# Nanobody mutations at an interface with ribosomal protein uS3

Target, small ribosomal subunit protein uS3 of Clostridium perfringens: MGQKVHPHGLRVGVIKDWDAKWYADKKNFADNLIEDQQIRKFIKKELFSAGIAKIEIERSAKRVKLNIHTAKPGVIIGKGGSGIERLKASLKNIIAEKNVLINIVEVKNAETNAQLMAENIAAQLEKRISFRRAMKQTIQRAMKAGTLGVKTACSGRLGGAEIARTEQYNEGTIPLQTIRADIDYGFAEADTTYGKIGVKVWVYNGEVLPTKKVEKKEEANA

Starting nanobody (VHH): QGQLVESGGGLVQPGGSLRLSCADAGDTFSINTIAWYRQAPGKERELVARIRSDRDTYYADFVKGRFTISRDNAKSTLYLQMNSLKPEDTAMYYCARRQKDPVTGEWFNYWGQGTRVTVSA

Computed backbone of the complex, before any changes:
């Protein structure tokens, strides 16, 4: 884990979260965490129909940059940018006294995005679609789209059963002990009349190639 | 952006065998997961088999031990040995290299142009 130097209060808490990239002193750290939670909650609720895969938040002194990864950029941007302007205005109510920058990033392979898959399964469970059908169809679509493996798990009173249980289905492989495996994970909850059902999805995308350091090349090699 | 070139397809009788090859012109073959997919007319593309850089393999259920995927890293070539061929194996067979987009971070398959396999009674 790398350490970066800041004025007073450096790295009070390192957030090892690929979705947040900032540092702050003790007071600002807590305030920033609360603000991040409010931003994430607002965006997930307001833009649910667009399919939000992740929200990356980058902070500097007076700037908050949001990278919103979505299946449907047009839903967020709106005609003539009207949607993005409304989003900015609403976020100004949450993020007082800071410049808000919004970057919309398209998720081209939504059918293989673990978070979106988990949310889709959860939505189907809330509409009383068979959990078994929802899980298997989601796996099938992801495998057809090119993933190397998919695992789904639902936990709770499945099908309204009195006793909670976990059922899981998988296809392909999910390498459990390979640190170079790129495994995308998603979690969502379904609010059913019998309680909450937890939905977990793992997608094995490929092997993460070792990061090559900048190294001196042998000159004039042909 | 090395091109993938499939070969070895053709017409074969039921029960026959074919060996497909996929030459990878790129310089990263030895570190990539490479796969065979197929697409029958009017149907969706489906995974047949894949092999990782460490030679770990996965086969679709319909293969049932009839096909064997292998790789020769020295020649940057992927193979599919297909035995006991059935008419339902008739399809366009594609080689695919699993890649991660360096800009977006998204994973995708880089596809070859395919080689046709026809199994006729």
């Amino acid at each position: 884990m790398g350490q970066k130097v800041h004025p007073h209060g450096l790295r009070v808490g390192v957030i090892k979260d690929w979705d947040a990239k900032w540092y702050a002193d003790k007071k600002n750290f807590a305030d920033n965490l609360i603000e991040d939670q409010q931003i994430r909650k607002f965006i997930k609720k307001e833009l649910f129909s667009a399919g939000i895969a992740k929200i990356e938040i980058e902070r500097s002194a007076k700037r908050v940059k949001l990278n919103i990864h979505t299946a449907k950029p047009g839903v967020i941007i709106g005609k003539g940018g009207s949607g993005i302007e409304r989003l900015k205005a609403s976020l100004k109510n949450i993020i007082a006294e800071k410049n808000v920058l919004i970057n919309i990033v398209e998720v081209k392979n939504a059918e293989t995005n673990a978070q979106l898959m988990a949310e889709n399964i959860a939505a189907q469970l809330e509409k009383r679609i068979s959990f078994r059908r929802a899980m298997k169809q989601t796996i099938q679509r992801a495998m057809k789209a090119g993933t190397l493996g998919v695992k789904t798990a639902c936990s709770g009173r499945l099908g309204g059963a009195e006793i909670a249980r976990t059922e899981q289905y998988n296809e392909g492989t999910i390498p459990l002990q390979t640190i170079r495996a790129d495994i995308d994970y998603g979690f969502a909850e379904a609010d059913t009349t019998y309680g909450k059902i937890g939905v977990k999805v793992w997608v094995y995308n490929g092997e993460v190639l070792p990061t090559k350091k900048v190294e001196k090349k042998e000159e004039a090699n042909a | 952006q090395g091109q993938l070139v499939e070969s070895g397809g053709g017409l074969v009788q039921p029960g026959g065998s074919l060996r497909l090859s996929c030459a990878d012109a790129g310089d990263t073959f030895s570190i990539n997961t490479i796969a065979w997919y197929r697409q029958a007319p009017g149907k969706e593309r489906e995974l047949v088999a894949r092999i990782r850089s460490d030679r770990d393999t996965y086969y679709a259920d319909f293969v049932k031990g009839r096909f064997t995927i292998s790789r020769d890293n020295a020649k940057s070539t992927l193979y599919l040995q297909m035995n006991s061929l059935k008419p339902e194996d008739t399809a366009m067979y594609y080689c695919a290299r699993r890649q991660k987009d360096p800009v977006t971070g998204e994973w995708f398959n880089y596809w070859g142009q395919g080689t046709r396999v026809t199994v006729s009674a």

The site comprised target strand residues L148 and Y204, the loop from N205 to L209, a helix end at K144, and loops around K108, T173 and D182. All three binder CDRs reached it, as did framework E44. Numbering is sequential along each chain, and all mutations are in the binder. Every structure and binding effect described here was computed rather than measured.

## CDR loops around target L148 and E207

The starting nanobody served as the current lead for T33Y/R52L. Binder T33 had rested against target L148, while binder R52 had hydrogen-bonded to target Y204 and formed a salt bridge with E207. The pair was predicted to leave binding about unchanged and was not kept. In a shifted pose, Y33 contacted target L148, G206 and the N205 backbone, whereas L52 only grazed the target. Gains may have offset losses.

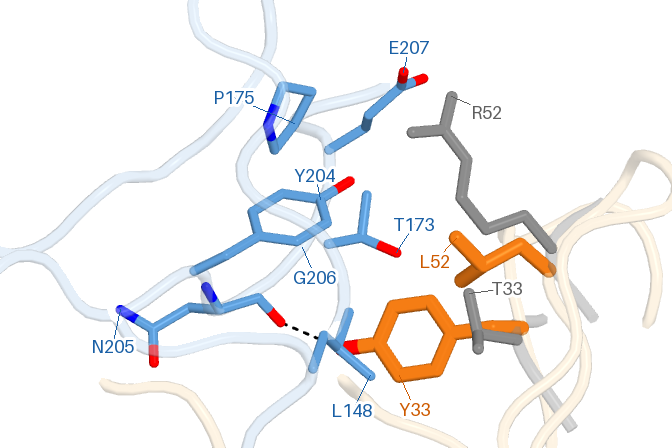
T33Y/R52L near target L148, Y204 and E207, with old side chains in gray, new ones in orange and target residues in blue. In every panel, a dashed line is a polar contact in that particular model; the description keeps to bonds found in a majority of the models.

W107E replaced a CDR3 tryptophan that had lain along target N205, G206 and E207 and hydrogen-bonded to D182. It was predicted to impair binding severely. No reliable pose emerged; glutamate probably lacked the necessary packing surface and brought negative charge near acidic residues.

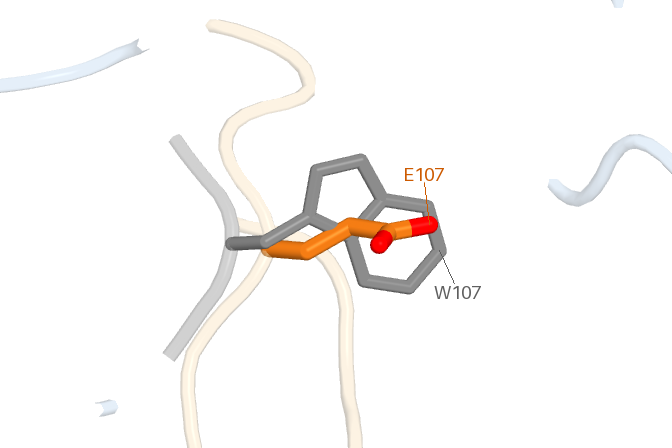
W107E, with the old binder overlaid on the new pose and no target residue close enough to draw.

N109Y enlarged a CDR3 residue that had only brushed target G146. This design underperformed by a wide margin in silico and could not be placed with confidence. The sparse original contact did not explain so large an effect.

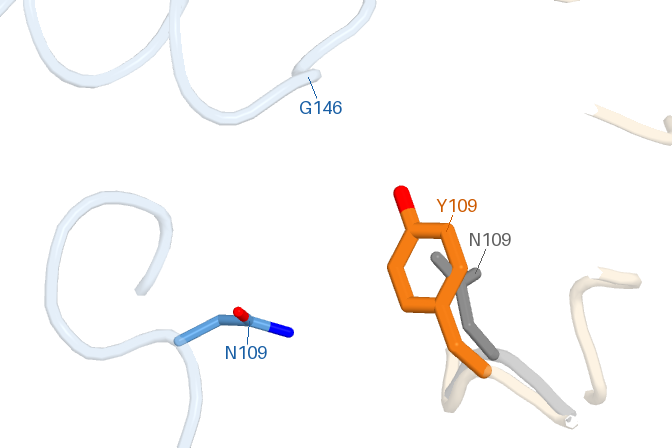
Binder N109Y near target N109 and G146, with the old binder overlaid on the new pose.

In CDR2, S53K exchanged a serine that had hydrogen-bonded to target E207. The mutation was predicted to destabilize the complex greatly. The pose was uncertain, but lysine may have been too long for the site despite its complementary charge.

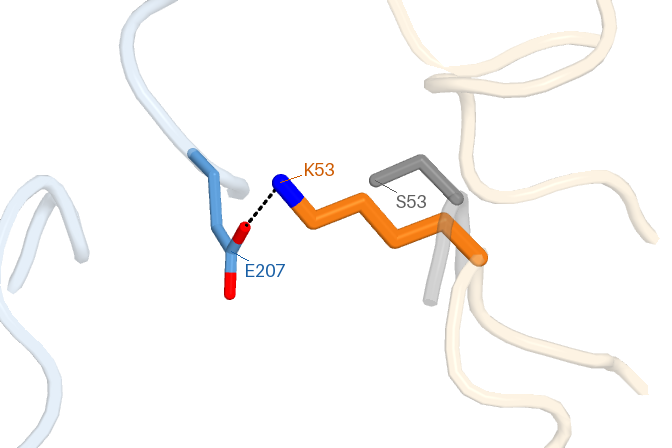
S53K beside target E207.

R52F/K100R altered two salt-bridging residues: binder R52 had paired with target E207, and binder K100 with target D182. The design was predicted to improve binding and became the current lead. F52 packed against target L148, T173, Y204 and E207, while R100 scarcely reached D182. Aromatic packing plausibly outweighed the lost salt bridges, although this design did not separate the two mutations.

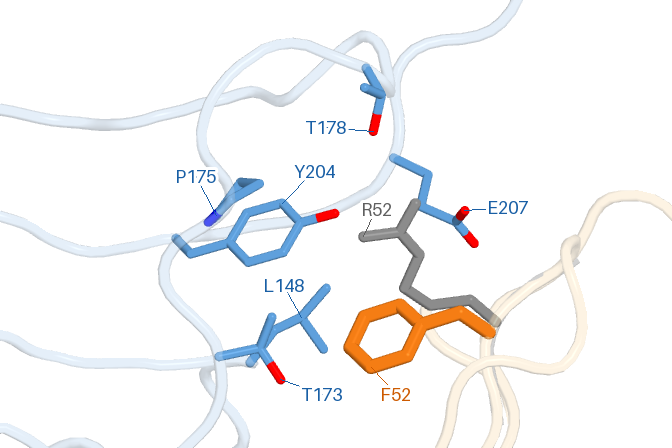
R52F among target L148, T173, Y204 and E207.

## Positions beside the contact surface

I34M/D56N changed a residue each in CDR1 and CDR2, neither in steady contact with the target. It outperformed the current lead in silico, and both mutations were carried forward. The new residues made no steady contact either, and binder Y58 lost its hydrogen bond to the target G172 backbone. The contacts did not account for the gain; an effect on loop shape was possible.

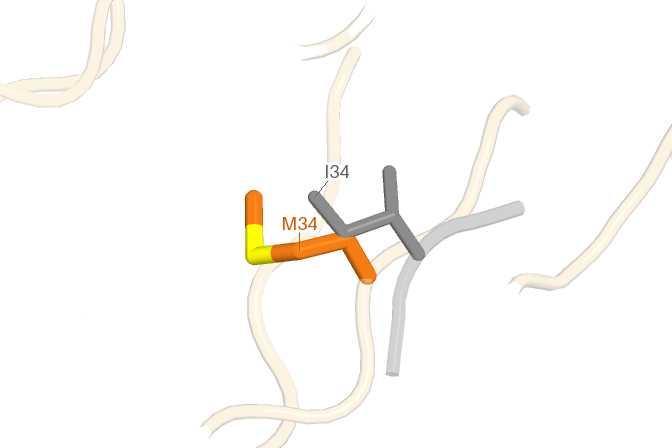
I34M, with no target residue close enough to draw.

## CDR2 and CDR3 along the target N205 loop

F52M substituted a flexible chain for the ring that had touched target L148, T173, Y204 and E207. It was predicted to weaken binding. M52 kept these partners except T173, and binder E44 lost its salt bridge to target K144. The flat ring may have seated CDR2 more effectively.

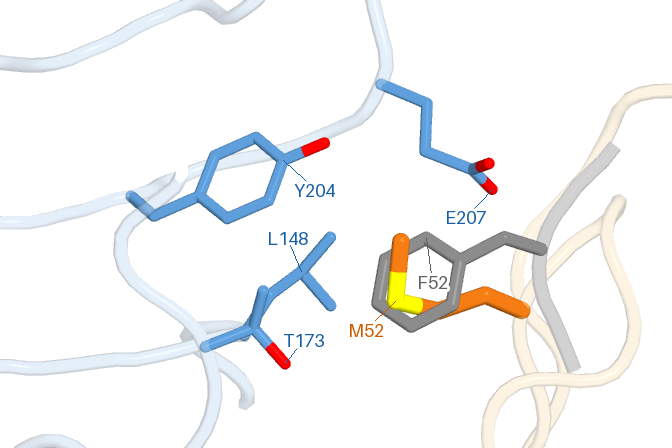
F52M with target L148, T173, Y204 and E207.

S53N/W107H replaced both the serine bonded to target E207 and the tryptophan spanning target D182 and N205 to E207. A large loss of binding was predicted, and no dependable pose was found. Histidine may have covered too little of the loop, or asparagine may have fitted poorly beside E207.

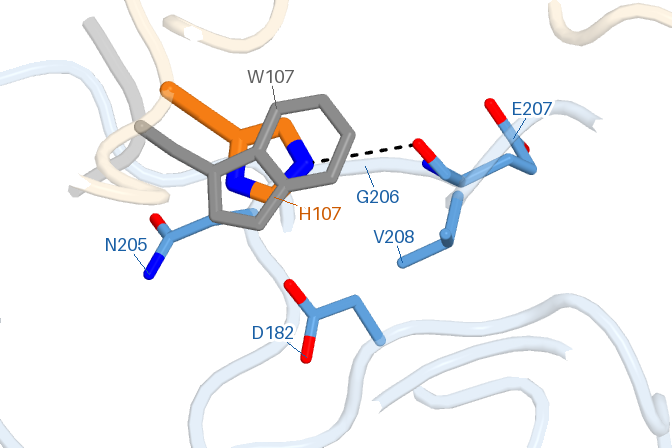
W107H near target D182 and N205 to V208.

D27Y/F52W placed large aromatics at a CDR1 position that had skimmed target E219 and at the CDR2 position facing target L148 and Y204. The combination was predicted to destabilize the complex severely. It gave no trustworthy pose; tryptophan was perhaps too bulky, but D27Y could also have been responsible.

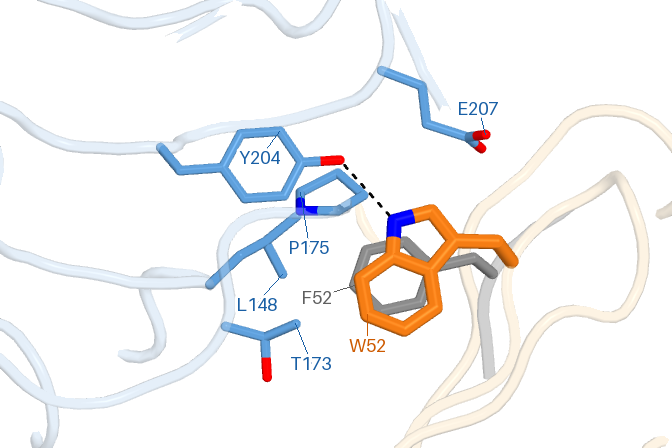
F52W among target L148, T173, Y204 and E207.

F52V/W107L made aliphatic both the ring against target L148 and the ring over target G206. The design fell far below the current lead in silico, with no well-defined pose. Lost aromatic surface was a likely cause, though neither mutation could be blamed alone.

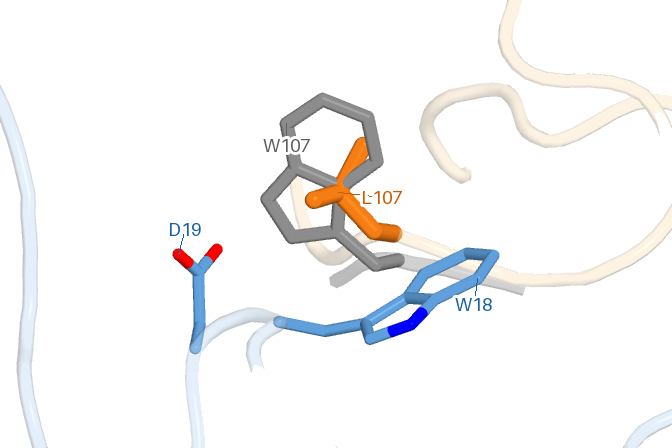
W107L near target W18 and D19, with the old binder overlaid on the new pose.

R98Y removed a CDR3 arginine that had lain against target L148 and hydrogen-bonded to the G146 and N205 backbones. It was predicted to weaken binding sharply, so the current lead stood. No reliable pose remained, presumably because tyrosine could not bridge backbone carbonyls as a guanidinium group can.

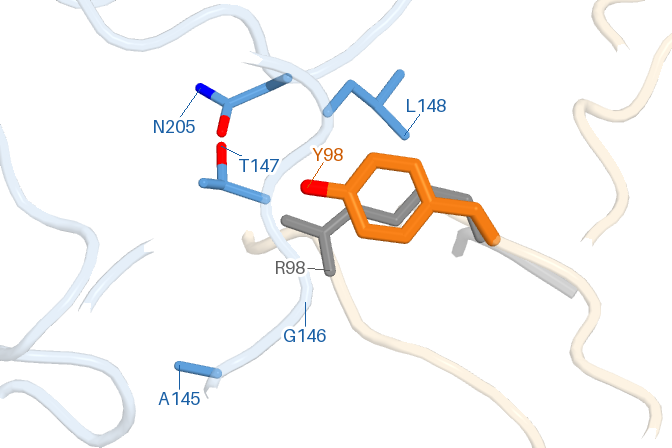
R98Y near target G146, L148 and N205.

## CDR1 at target L209

I31T introduced a smaller, polar residue where isoleucine had contacted target L209 and E215. The mutation was predicted to strengthen binding and joined the current lead. T31 retained L209, and binder R98 gained packing against target G146 and a further hydrogen bond to N205. Binder F52 and W107 lost packing with target Y204 and D182, respectively. The smaller side chain may have let the nanobody settle in a way that favored R98.

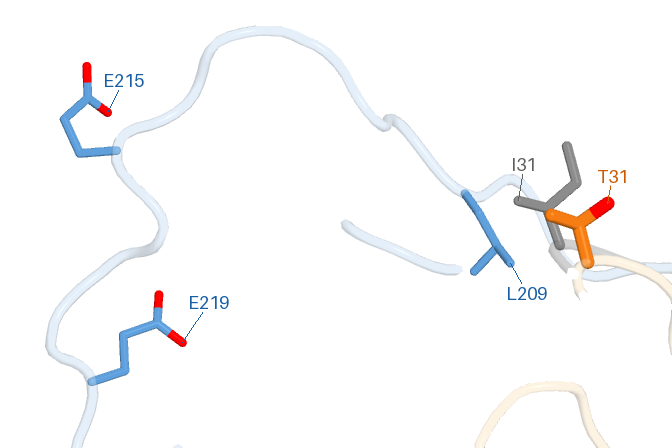
I31T with target L209, E215 and E219.

## CDR3 at target K108, and the CDR2 face

R55G/E106Q combined a CDR2 position lacking steady contacts with a CDR3 glutamate that had packed against target V107 and K108 and hydrogen-bonded to N109 and the K108 backbone. Predicted binding was essentially unchanged, and neither mutation was adopted. Binder Q106 bonded to the backbones of target E106 and K108, suggesting that this contact did not require a charge.

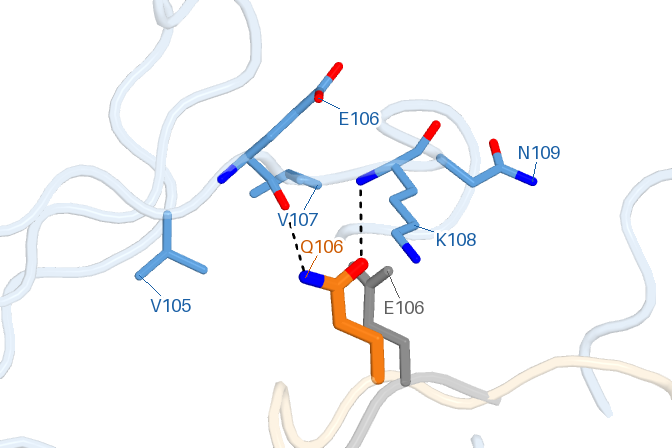
Binder E106Q beside target V105 to N109.

F52M/E106Q paired the same glutamate substitution with replacement of the ring then touching target L148, T173 and E207. The design roughly matched the current lead in silico and was not retained. M52 contacted target L148 and Y204, and Q106 repeated its backbone bonds. New hydrogen bonds from binder R50 and N56 to target T173, and a salt bridge from binder D27 to target K212, may have compensated for the ring.

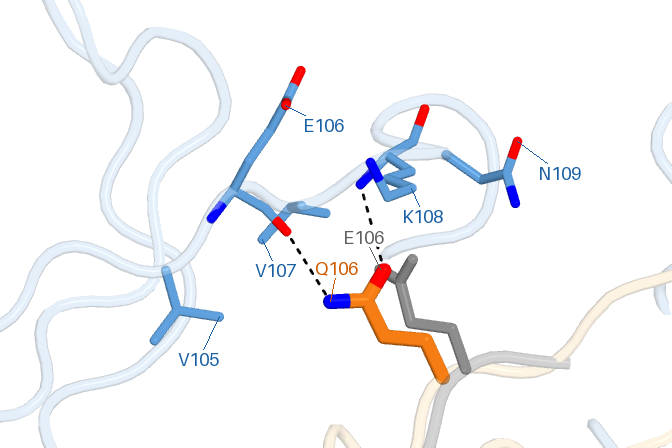
Binder E106Q with target E106, V107, K108 and N109.

R100K/E106Q restored lysine where arginine had made no steady contact, again changing the glutamate beside target K108. No appreciable effect on binding was predicted, and the current lead was kept. K100 regained its salt bridge to target D182, while Q106 bonded as before. That bridge apparently added little, pointing to R52F as the likelier source of the R52F/K100R gain.

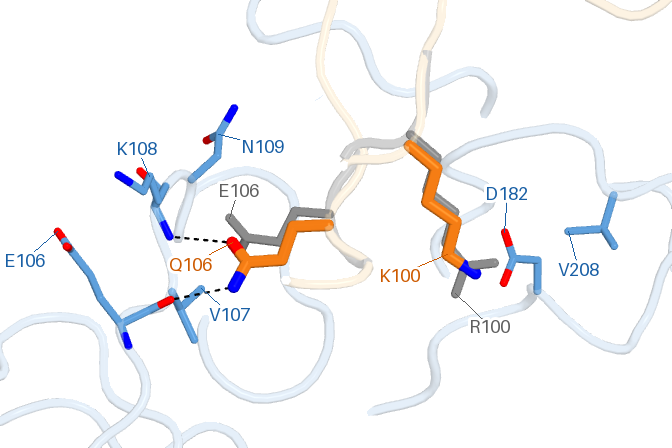
Binder R100K/E106Q near target K108, N109, D182 and V208.

F52M was then made alone, removing the ring from target L148, T173 and E207. It was predicted to impair binding. M52 touched target L148 and Y204, while binder T33 lost its hydrogen bond to target E207 and binder R50 lost contacts with target T147 and L148. Methionine thus seemed a poorer fit, having matched phenylalanine only alongside E106Q.

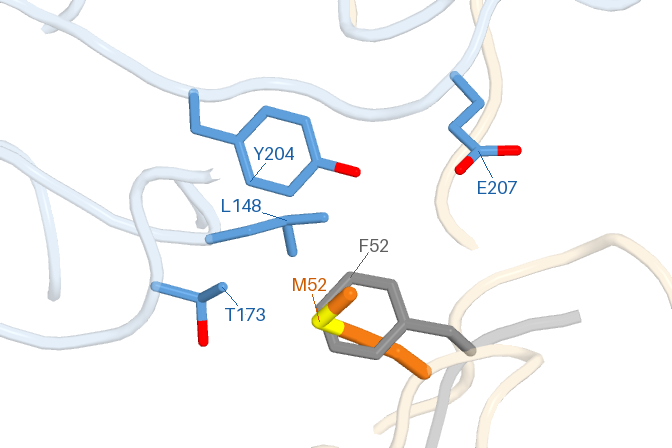
F52M near target L148, T173, Y204 and E207.

S53K was applied to the current lead, whose serine had held target E207 through both backbone and side-chain hydrogen bonds. The design underperformed heavily in silico. K53 formed a salt bridge with E207, but those hydrogen bonds disappeared, as did the one from binder T33 and the packing of binder F52 against target L148 and E207. The long side chain probably disrupted a close fit that one charge pair could not replace.

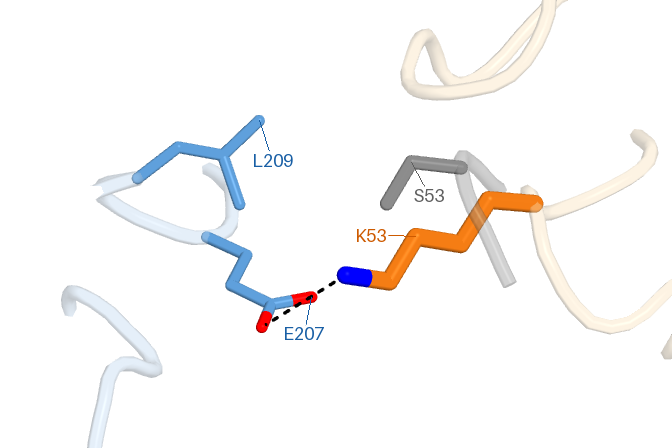
S53K with target E207 and L209.

## The complete interface

The best design carried I31T/I34M/R52F/D56N/K100R. It far outperformed the starting nanobody in silico, and its interface was predicted with moderate confidence.

Final sequence: QGQLVESGGGLVQPGGSLRLSCADAGDTFSTNTMAWYRQAPGKERELVARIFSDRNTYYADFVKGRFTISRDNAKSTLYLQMNSLKPEDTAMYYCARRQRDPVTGEWFNYWGQGTRVTVSA

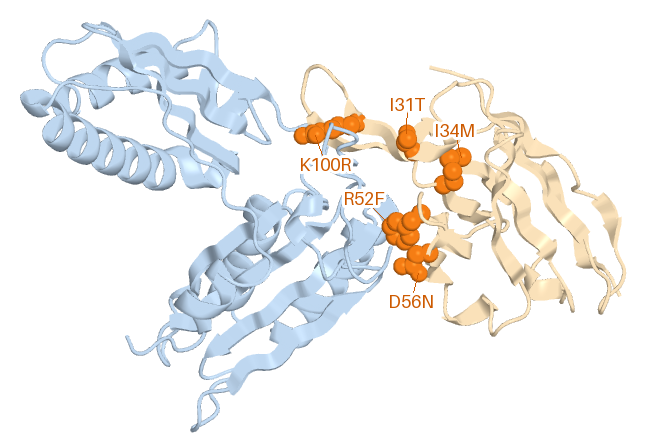
The final complex, with the target in pale blue, the binder in pale orange and side chains differing from the start as orange spheres.

The predictions favored a binder that covered target L148 and the N205 to E207 loop with close packing and hydrogen bonds. That meant phenylalanine at binder position 52, a small hydrogen-bonding serine at 53, arginine at 98 to bridge the target backbone, and a broad tryptophan ring at 107. Threonine was preferred to isoleucine at 31, and M34 and N56 helped as a pair without steady target contact. Position 100 tolerated lysine or arginine, and 106 glutamate or glutamine.

The predictions disfavored lysine at binder position 53, tyrosine at 98 or 109, methionine alone at 52, and every design that replaced W107. Adding a salt bridge to target D182 or E207 did not by itself ensure better predicted binding; side-chain fit appeared to matter more.